# Mutational analysis of a minibinder against a tail fiber assembly protein

The target was a tail fiber assembly protein from Enterobacterales.

Target sequence: MKVIVYIENDNACVMSIAPGIDMSIEDIAARDVPEGCEWVVVDTKSLPSNKLQETWAIVDGTVVVDSAKMNAHLIAQAENKKAELLALFWSSTANWRLDMQLDDISDKDKENLKSWILWRKNVETVDTSSASEKNPAIFPEAPAD

Starting binder: DLLEIIEELFEEYKDEIGRKYYFVIFNASGPVRVYGNFKDEKEREEAEEFFRKEIEKRLKERSQ

The two are predicted to dock like this:
Amino acid sequence: MKVIVYIENDNACVMSIAPGIDMSIEDIAARDVPEGCEWVVVDTKSLPSNKLQETWAIVDGTVVVDSAKMNAHLIAQAENKKAELLALFWSSTANWRLDMQLDDISDKDKENLKSWILWRKNVETVDTSSASEKNPAIFPEAPAD
Amino acid sequence: DLLEIIEELFEEYKDEIGRKYYFVIFNASGPVRVYGNFKDEKEREEAEEFFRKEIEKRLKERSQ
């Protein structure tokens, strides 16, 4: 299937065209792509993963993953993962933290809470802003129990 | 894949598609938008909602 890919405000957009239209796809692009936007007609088989669409750029009439956009994507993923893991700490330790405040915590549960606190501190130290394809962000494994 | 689902929907509903229209996709999780020679904005919104729901349904089926 052929589609139009255009870049609007640094965002890749895809136009998929319904069959049976009495216009060439190039004429549709010339009419309907917003003025001033770079565009190409490509086969969908030539496209990078649609899950990475935010990283797309047009180079020499083709659609590719742009390295700078890919690095920005990886930074955002690392930030989301860090936030997810910090939320996991709070949800996983909620009952132990209440038991500690009530001075009603078992020795076993207290040791589990300590290991989760150490893990949380290690997660907090991960530098997400330097994430890239060459240097991905690495997070410590959550405590097992 | 989203684009494969859109191709399937165009084929399955080709007899019901009485208007020229197309989709715009901003990213993998972005909203699907429908453009074309609709009579009015209400008709465009109804078509858009139909395709959005079908796409969500088929994405869910493929993730299971």

All structures and binding effects are computed estimates, and none has been tested experimentally.

## Variant 1

The starting binder, the first template, received p.Asp1Ser + p.Tyr21Lys + p.Ile25His + p.Asn27Gly. Ile25 had formed backbone hydrogen bonds with target Val14 and Gln53, while the other residues only grazed the target. For binding, the combination was predicted to be detrimental. No reliable pose emerged, and no single mutation could be blamed.

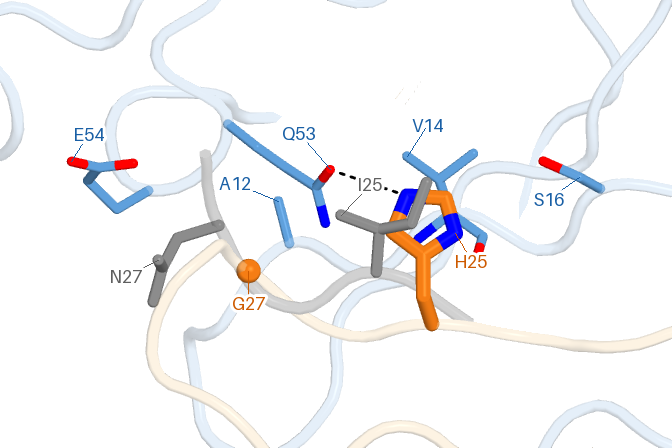
Binder p.Ile25His + p.Asn27Gly near target Val14, Ser16 and Gln53, with old side chains gray, new ones orange and target residues blue. Throughout, dashed lines are the polar contacts of just the one model drawn; some don't hold up in repeat predictions, and the text doesn't count them.

## Variant 2

The mutation p.Tyr21Met replaced a loop residue that brushed target Ala18 and Ile21. Predicted affinity stayed about level, and the template was kept. Methionine made the same faint contacts, suggesting that the ring contributed little here, although binder Phe26 lost its backbone hydrogen bond to target Gln53.

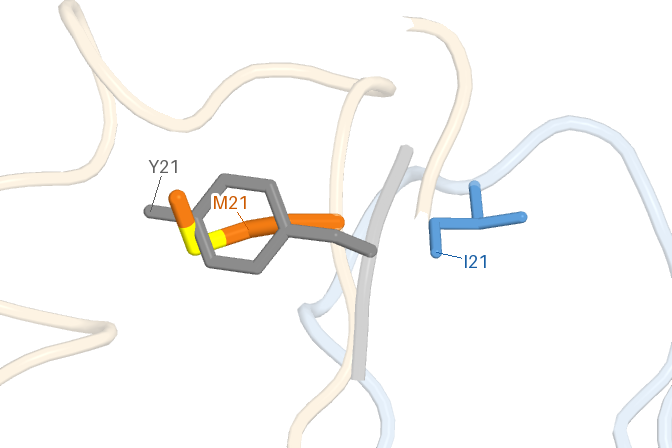
Binder p.Tyr21Met beside target Ile21.

## Variant 3

This variant combined p.Ile6Trp + p.Tyr22Leu + p.Ile25Lys + p.Asn27Lys. Tyr22 had rested on target Met15 and Ile17 and hydrogen-bonded to Asp32, Ile25 had paired with the target backbone, and Ile6 and Asn27 were peripheral. Modeled binding was weaker than in the template. Leu22 paired with the backbone of target Ala18, Lys25 hydrogen-bonded to target Tyr6, and Lys27 formed a salt bridge with target Glu8. These gains apparently did not compensate for the lost packing and strand pairing.

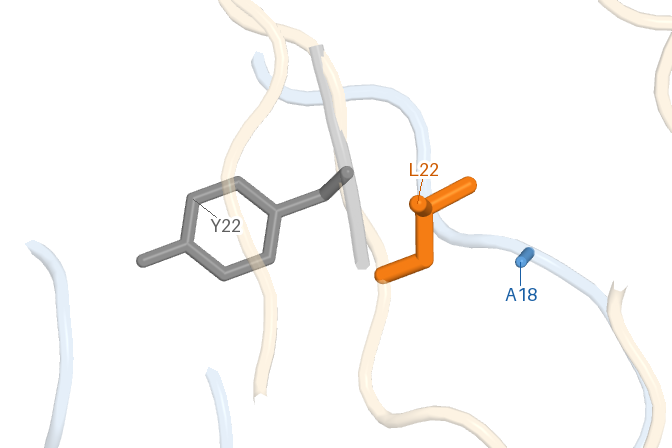
Binder p.Tyr22Leu near target Ala18, with the old binder superposed on the new pose.

## Variant 4

The mutation p.Gly18Lys altered a loop position with no persistent target contact. Predicted affinity improved, and the variant became the template. Lys18 made no stable contact either, but binder Phe26, Asn27 and Ala28 gained packing against target Gln53, Cys13 and Glu54, respectively. The effect was presumably indirect, perhaps because replacing glycine restricted the loop preceding the binding strand.

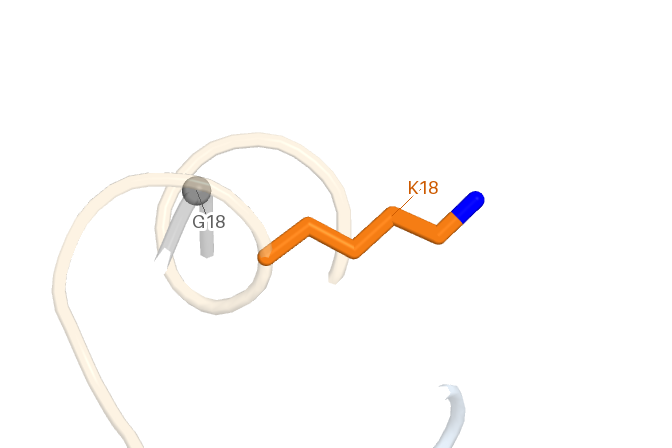
Binder p.Gly18Lys, with no target residue close enough to draw.

## Variant 5

In the first helix, p.Leu3Ile + p.Phe10Ile replaced a leucine lying on target Thr44 and Asn50 and a ring covering target Ser16 through Pro19. The pair was predicted to be detrimental to binding and was discarded. Ile3 kept the leucine's contacts, whereas Ile10 reached only target Met1 and Pro19. Despite small gains elsewhere, lost aromatic coverage was a plausible cost, as was the lower helix propensity of isoleucine.

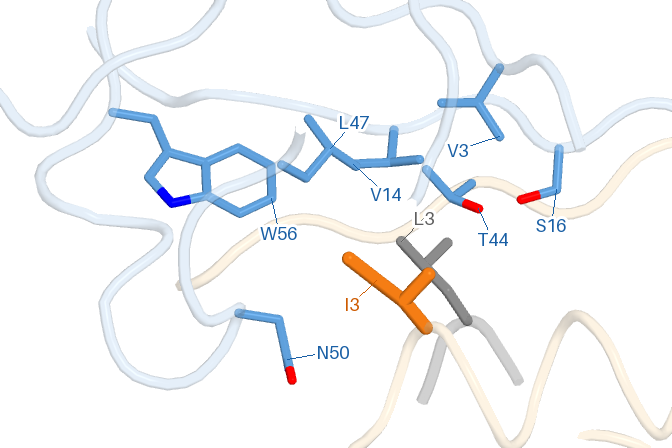
Binder p.Leu3Ile among target Val14, Thr44, Leu47 and Asn50.

## Variant 6

The next mutations were p.Tyr22Asp + p.Phe23Met + p.Val24Leu + p.Tyr35Lys. In the current template, Tyr22 and Val24 paired with the backbones of target Ala18 and Ser16, Phe23 lay on target Met15, Ile17 and Asp32, and Tyr35 had no lasting contact. For binding, the set was predicted to be beneficial, and it was carried forward.

The pose shifted, and the binder strand slipped by one residue: Ile25 now paired with target Ser16, and Asn27 with target Val14. Leu24 settled against target Ile17, Ile28 and Asp32, while Asp22, Met23 and Lys35 made only glancing contact. Leucine may have suited this largely hydrophobic patch, but its contribution was not isolated.

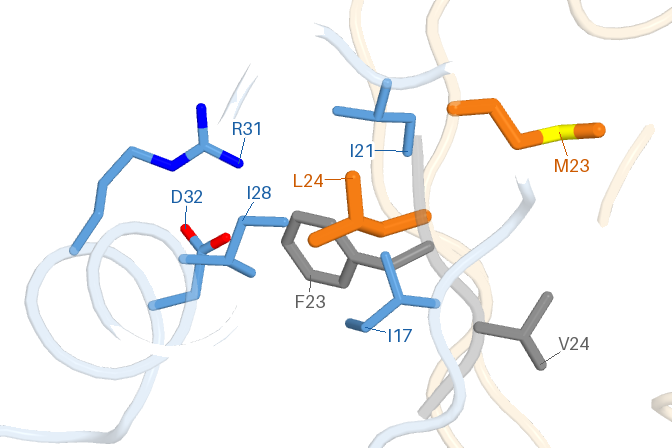
Binder p.Phe23Met + p.Val24Leu near target Ile17, Ile28 and Asp32, with the old binder superposed on the new pose.

## Variant 7

The mutation p.Glu7Ala shortened a helix residue lying against target Met1. Computed affinity remained about level, and the template stood. Alanine preserved the contact, which suggested that the carboxylate was dispensable.

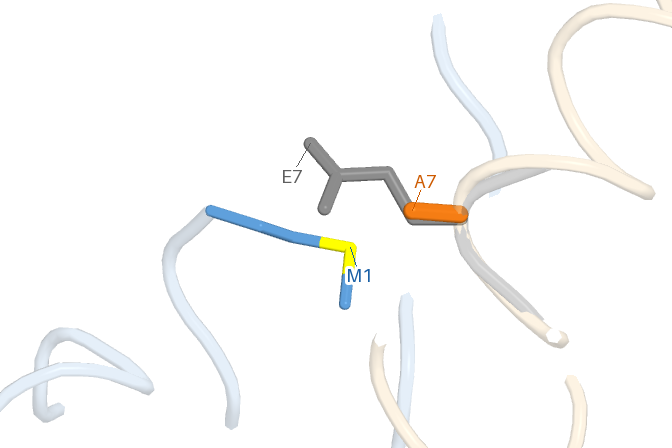
Binder p.Glu7Ala beside target Met1.

## Variant 8

This variant carried p.Asp1Leu + p.Ile6Leu + p.Phe10Tyr + p.Ile25Ala. Asp1 and Ile6 were marginal to the interface, Phe10 covered target Ser16 through Pro19, and Ile25 paired with target Ser16. Binding was predicted to be far weaker than in the template. The complex could not be modeled with confidence. Disturbing helix packing and the strand together may have been responsible.

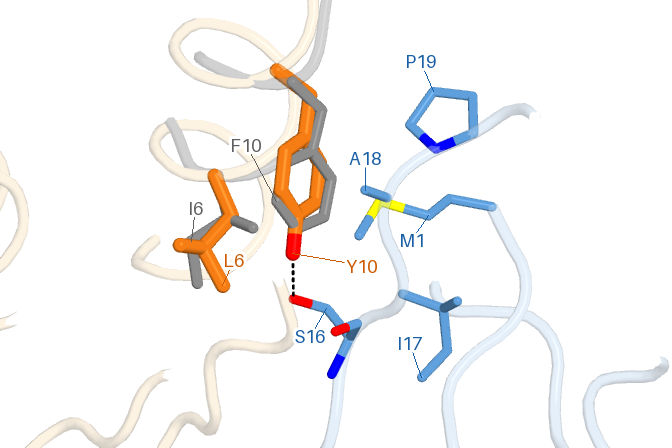
Binder p.Phe10Tyr + p.Ile6Leu near target Met1 and Ser16 through Pro19.

## Variant 9

Alone, p.Ile25His replaced the residue paired with the backbone of target Ser16. Predicted affinity was compromised, and the mutation was dropped. His25 only skimmed target Met15 and Ser16, binder Leu24 lost its packing on target Ile17 and Ile28, and binder Phe26 left target Met15. In this strand register, β-branched isoleucine probably supported the extended backbone better.

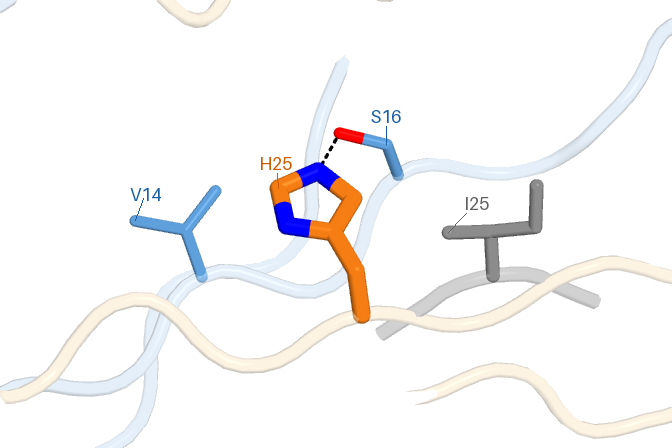
Binder p.Ile25His beside target Val14 and Ser16.

## Variant 10

The template next received p.Leu3Val + p.Glu7Lys + p.Ala28Thr + p.Lys35Pro. Leu3 had contacted target Thr44 and Asn50, Glu7 target Met1, and Ala28 target Cys13, while Lys35 grazed target Asp32. The combination was predicted to be severely detrimental, and it yielded no credible pose. Proline, which lacks a backbone amide hydrogen, may have disrupted the binder's second strand, although the other mutations could also have contributed.

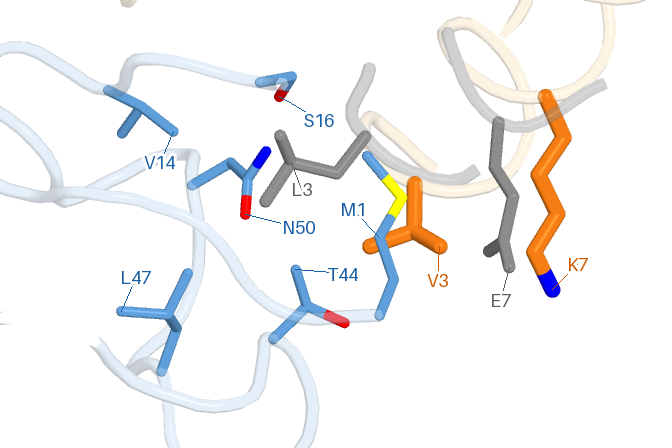
Binder p.Leu3Val + p.Glu7Lys near target Met1, Thr44 and Asn50.

## Variant 11

In p.Ile25His + p.Lys53Arg, the residue paired with target Ser16 changed along with a second-helix lysine that made no regular target contact. For binding, the pair was predicted to be detrimental and was not retained. Arg53 remained uninvolved, and this time His25 kept the backbone bond. The result echoed variant 9, implicating histidine but suggesting that loss of that bond was not the whole explanation.

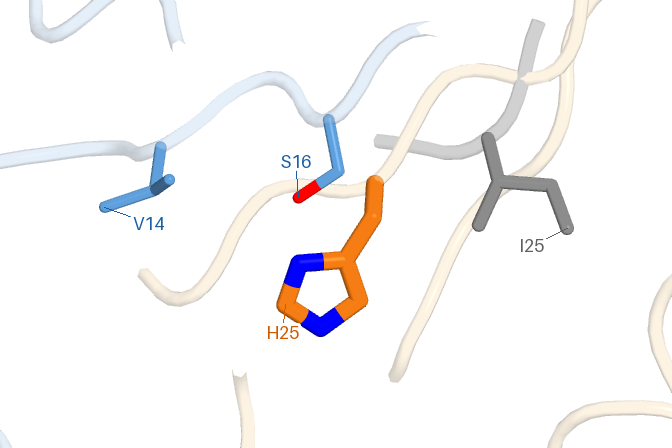
Binder p.Ile25His near target Val14 and Ser16.

## Variant 12

The mutations p.Asp22Val + p.Leu24Val replaced an aspartate that brushed target Ile21 and a leucine seated on target Ile17, Ile28 and Asp32. Predicted affinity rose, making this variant the template.

The strand returned to the register it held before variant 6. Val22 and Val24 paired with the backbones of target Ala18 and Ser16, displacing the pairing through binder residues 25 and 27. Binder Met23 moved onto target Met15 and Ile17, and binder Tyr21 onto target Ile21. Valine's preference for extended conformations probably favored this arrangement.

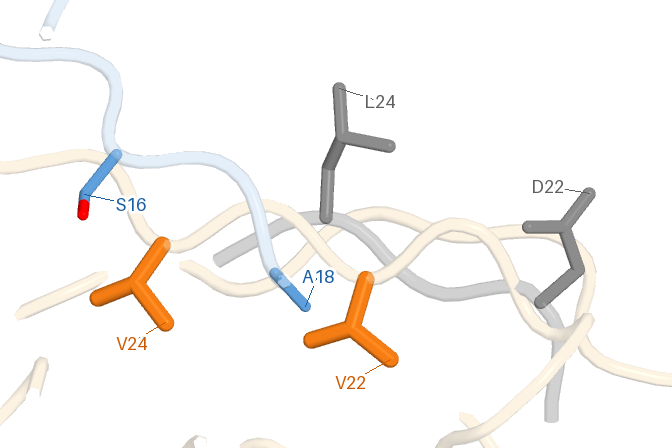
Binder p.Leu24Val + p.Asp22Val near target Ser16 and Ala18, with the old binder superposed on the new pose.

## Variant 13

The mutation p.Glu45Lys reversed a charge in the second helix, at a position without sustained target contact. Modeled binding was about as strong as in the template, which was retained. Binder Ile25 gained packing on target Tyr6, but Lys45 stayed out of the interface, consistent with its charge mattering little.

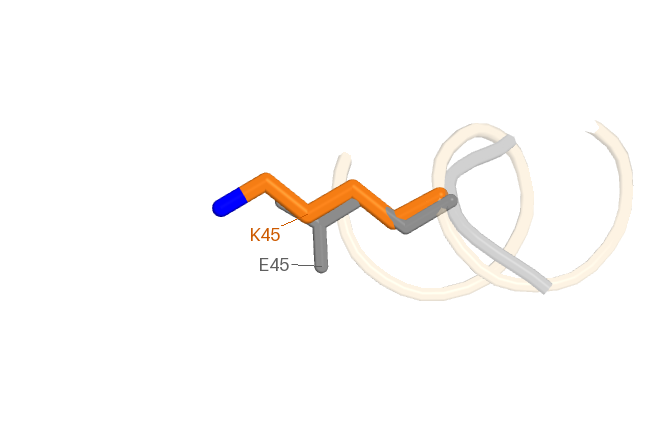
Binder p.Glu45Lys, with no target residue within drawing distance.

## Variant 14

The mutation p.Met23Thr altered the strand residue resting on target Met15, Ile17 and Asp32. Predicted affinity improved, and the mutation entered the template. Thr23 still packed on Met15 and Ile17 but now hydrogen-bonded to Asp32. Binder Tyr21 added packing on target Met23 and a backbone hydrogen bond to target Arg31, and binder Ile25 met target Tyr6. Threonine likely suited this mixed surface by offering a methyl group, a hydroxyl and good strand propensity.

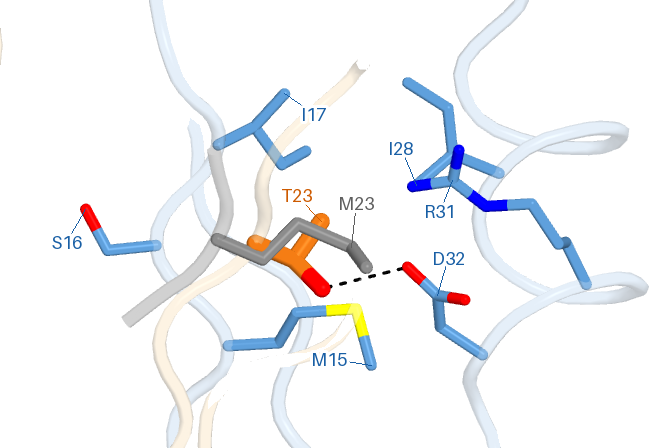
Binder p.Met23Thr among target Met15, Ile17 and Asp32.

## Variant 15

This variant combined p.Ile25His + p.Asn37Asp. Ile25 now lay on target Tyr6 and Met15, and Asn37 grazed target Arg31. The pair was predicted to be neutral for binding and was not adopted. His25 kept the packing, reached target Asp32 and hydrogen-bonded to target Tyr6, while Asp37 stayed marginal. Histidine was perhaps tolerated because, in this register, position 25 no longer supplied backbone pairing with the target.

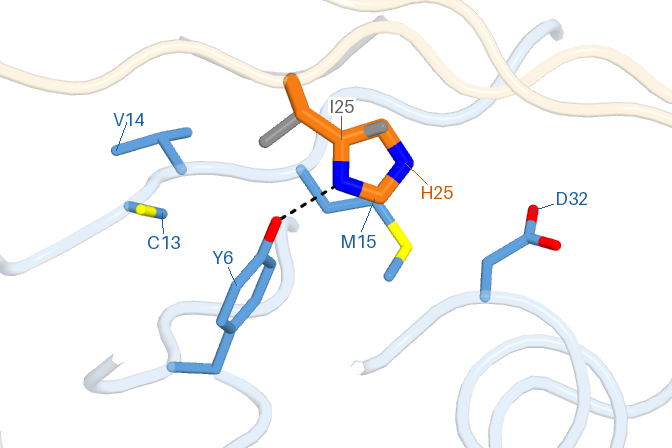
Binder p.Ile25His among target Tyr6, Met15 and Asp32.

## Variant 16

In p.Ile6Val + p.Tyr21Phe, both side chains were trimmed. Ile6 had brushed target Ser16, and Tyr21 had packed on target Ile21 and Met23, with a backbone hydrogen bond to Arg31. For binding, the pair was predicted to be detrimental and was discarded. Both replacements preserved these contacts, which therefore did not explain the decline.

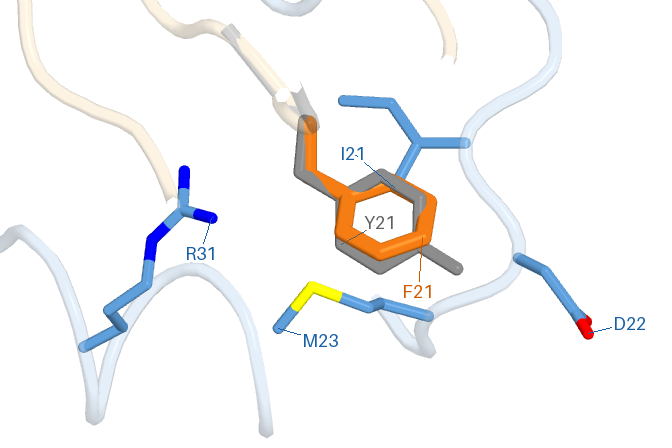
Binder p.Tyr21Phe near target Ile21, Met23 and Arg31.

## Variant 17

The mutation p.Ile25Ala truncated the side chain lying on target Tyr6 and Met15. Predicted affinity stayed about level, leaving the template unchanged. Alanine still contacted both residues, and binder Thr23 gained packing on target Asp32. Bulk at position 25 thus seemed unnecessary in this register.

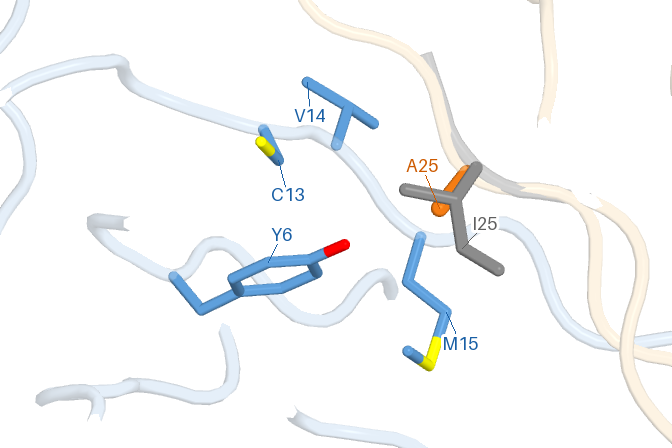
Binder p.Ile25Ala beside target Tyr6 and Met15.

## Variant 18

This variant carried p.Glu7Phe + p.Phe10Val + p.Ile25His + p.Phe26Ile. Glu7 had touched target Met1, Phe10 target Ser16 through Pro19, and Ile25 target Tyr6 and Met15. Phe26 had both packed against and backbone-bonded to target Val14 and Gln53. Modeled binding was about as strong as in the template, which was kept.

Phe7 spread across target Met1, Val3, Val14, Thr44 and Leu47, His25 hydrogen-bonded to target Tyr6, and binder Glu4 formed a salt bridge with target Lys51. However, Val10 reached only target Met1 and Ala18, Ile26 kept just its backbone bonds, and binder Val22 lost its pairing with target Ala18. Gains and losses probably offset one another.

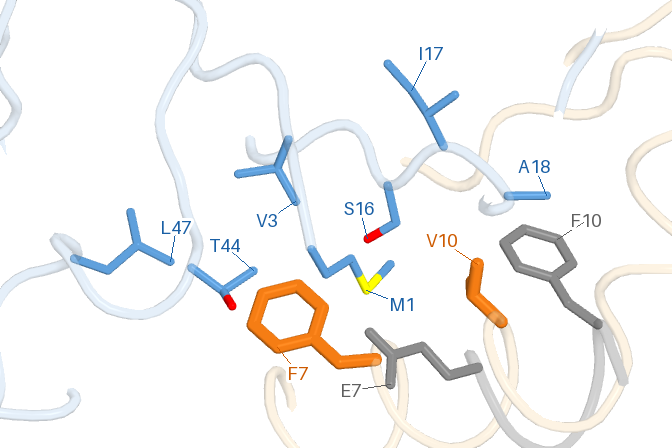
Binder p.Phe10Val + p.Glu7Phe near target Met1, Val3, Ala18, Thr44 and Leu47.

## The resulting design

Variant 14 was the best overall, with a confidently modeled interface and far better predicted binding than the starting binder. Its net changes were p.Gly18Lys + p.Tyr22Val + p.Phe23Thr + p.Tyr35Lys, position 24 having reverted to valine.

Final binder: DLLEIIEELFEEYKDEIKRKYVTVIFNASGPVRVKGNFKDEKEREEAEEFFRKEIEKRLKERSQ

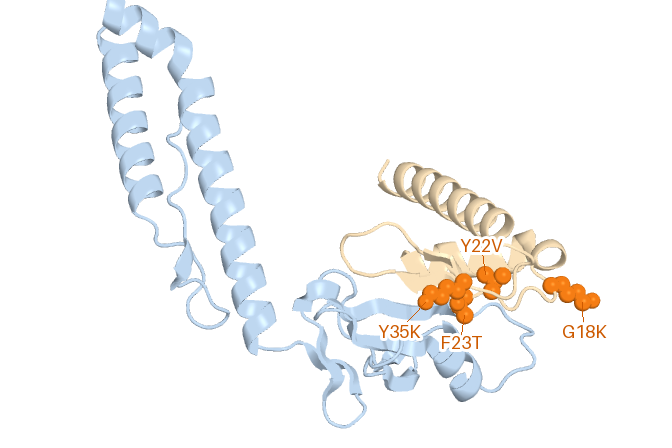
The final complex, with the target pale blue, the binder pale orange and side chains differing from the start as orange spheres.

The predictions favored a binder that extended the target's sheet, with Val22, Val24 and Phe26 pairing through their backbones with target Ala18, Ser16 and Val14. Strand-forming residues suited these positions, and threonine at 23 served both the hydrophobic Met15–Ile17 surface and Asp32 of the target. Lysine was preferred to glycine at binder position 18.

Around this strand, the best model placed binder Leu3 on target Thr44, Phe10 over target Ser16 through Pro19, and Tyr21 on target Ile21 and Met23. From the second strand, binder Arg33 engaged target Tyr6 and Glu8, and Lys35 engaged target Asp32. Binder positions 7 and 45 appeared tolerant, as did 25 in the final register.

The predictions disfavored histidine at 25 while that residue paired with the target backbone. Proline in the second strand, a smaller residue at 10 without compensating packing, and trimming positions 6 and 21 also warranted caution, although each was tested only in combination.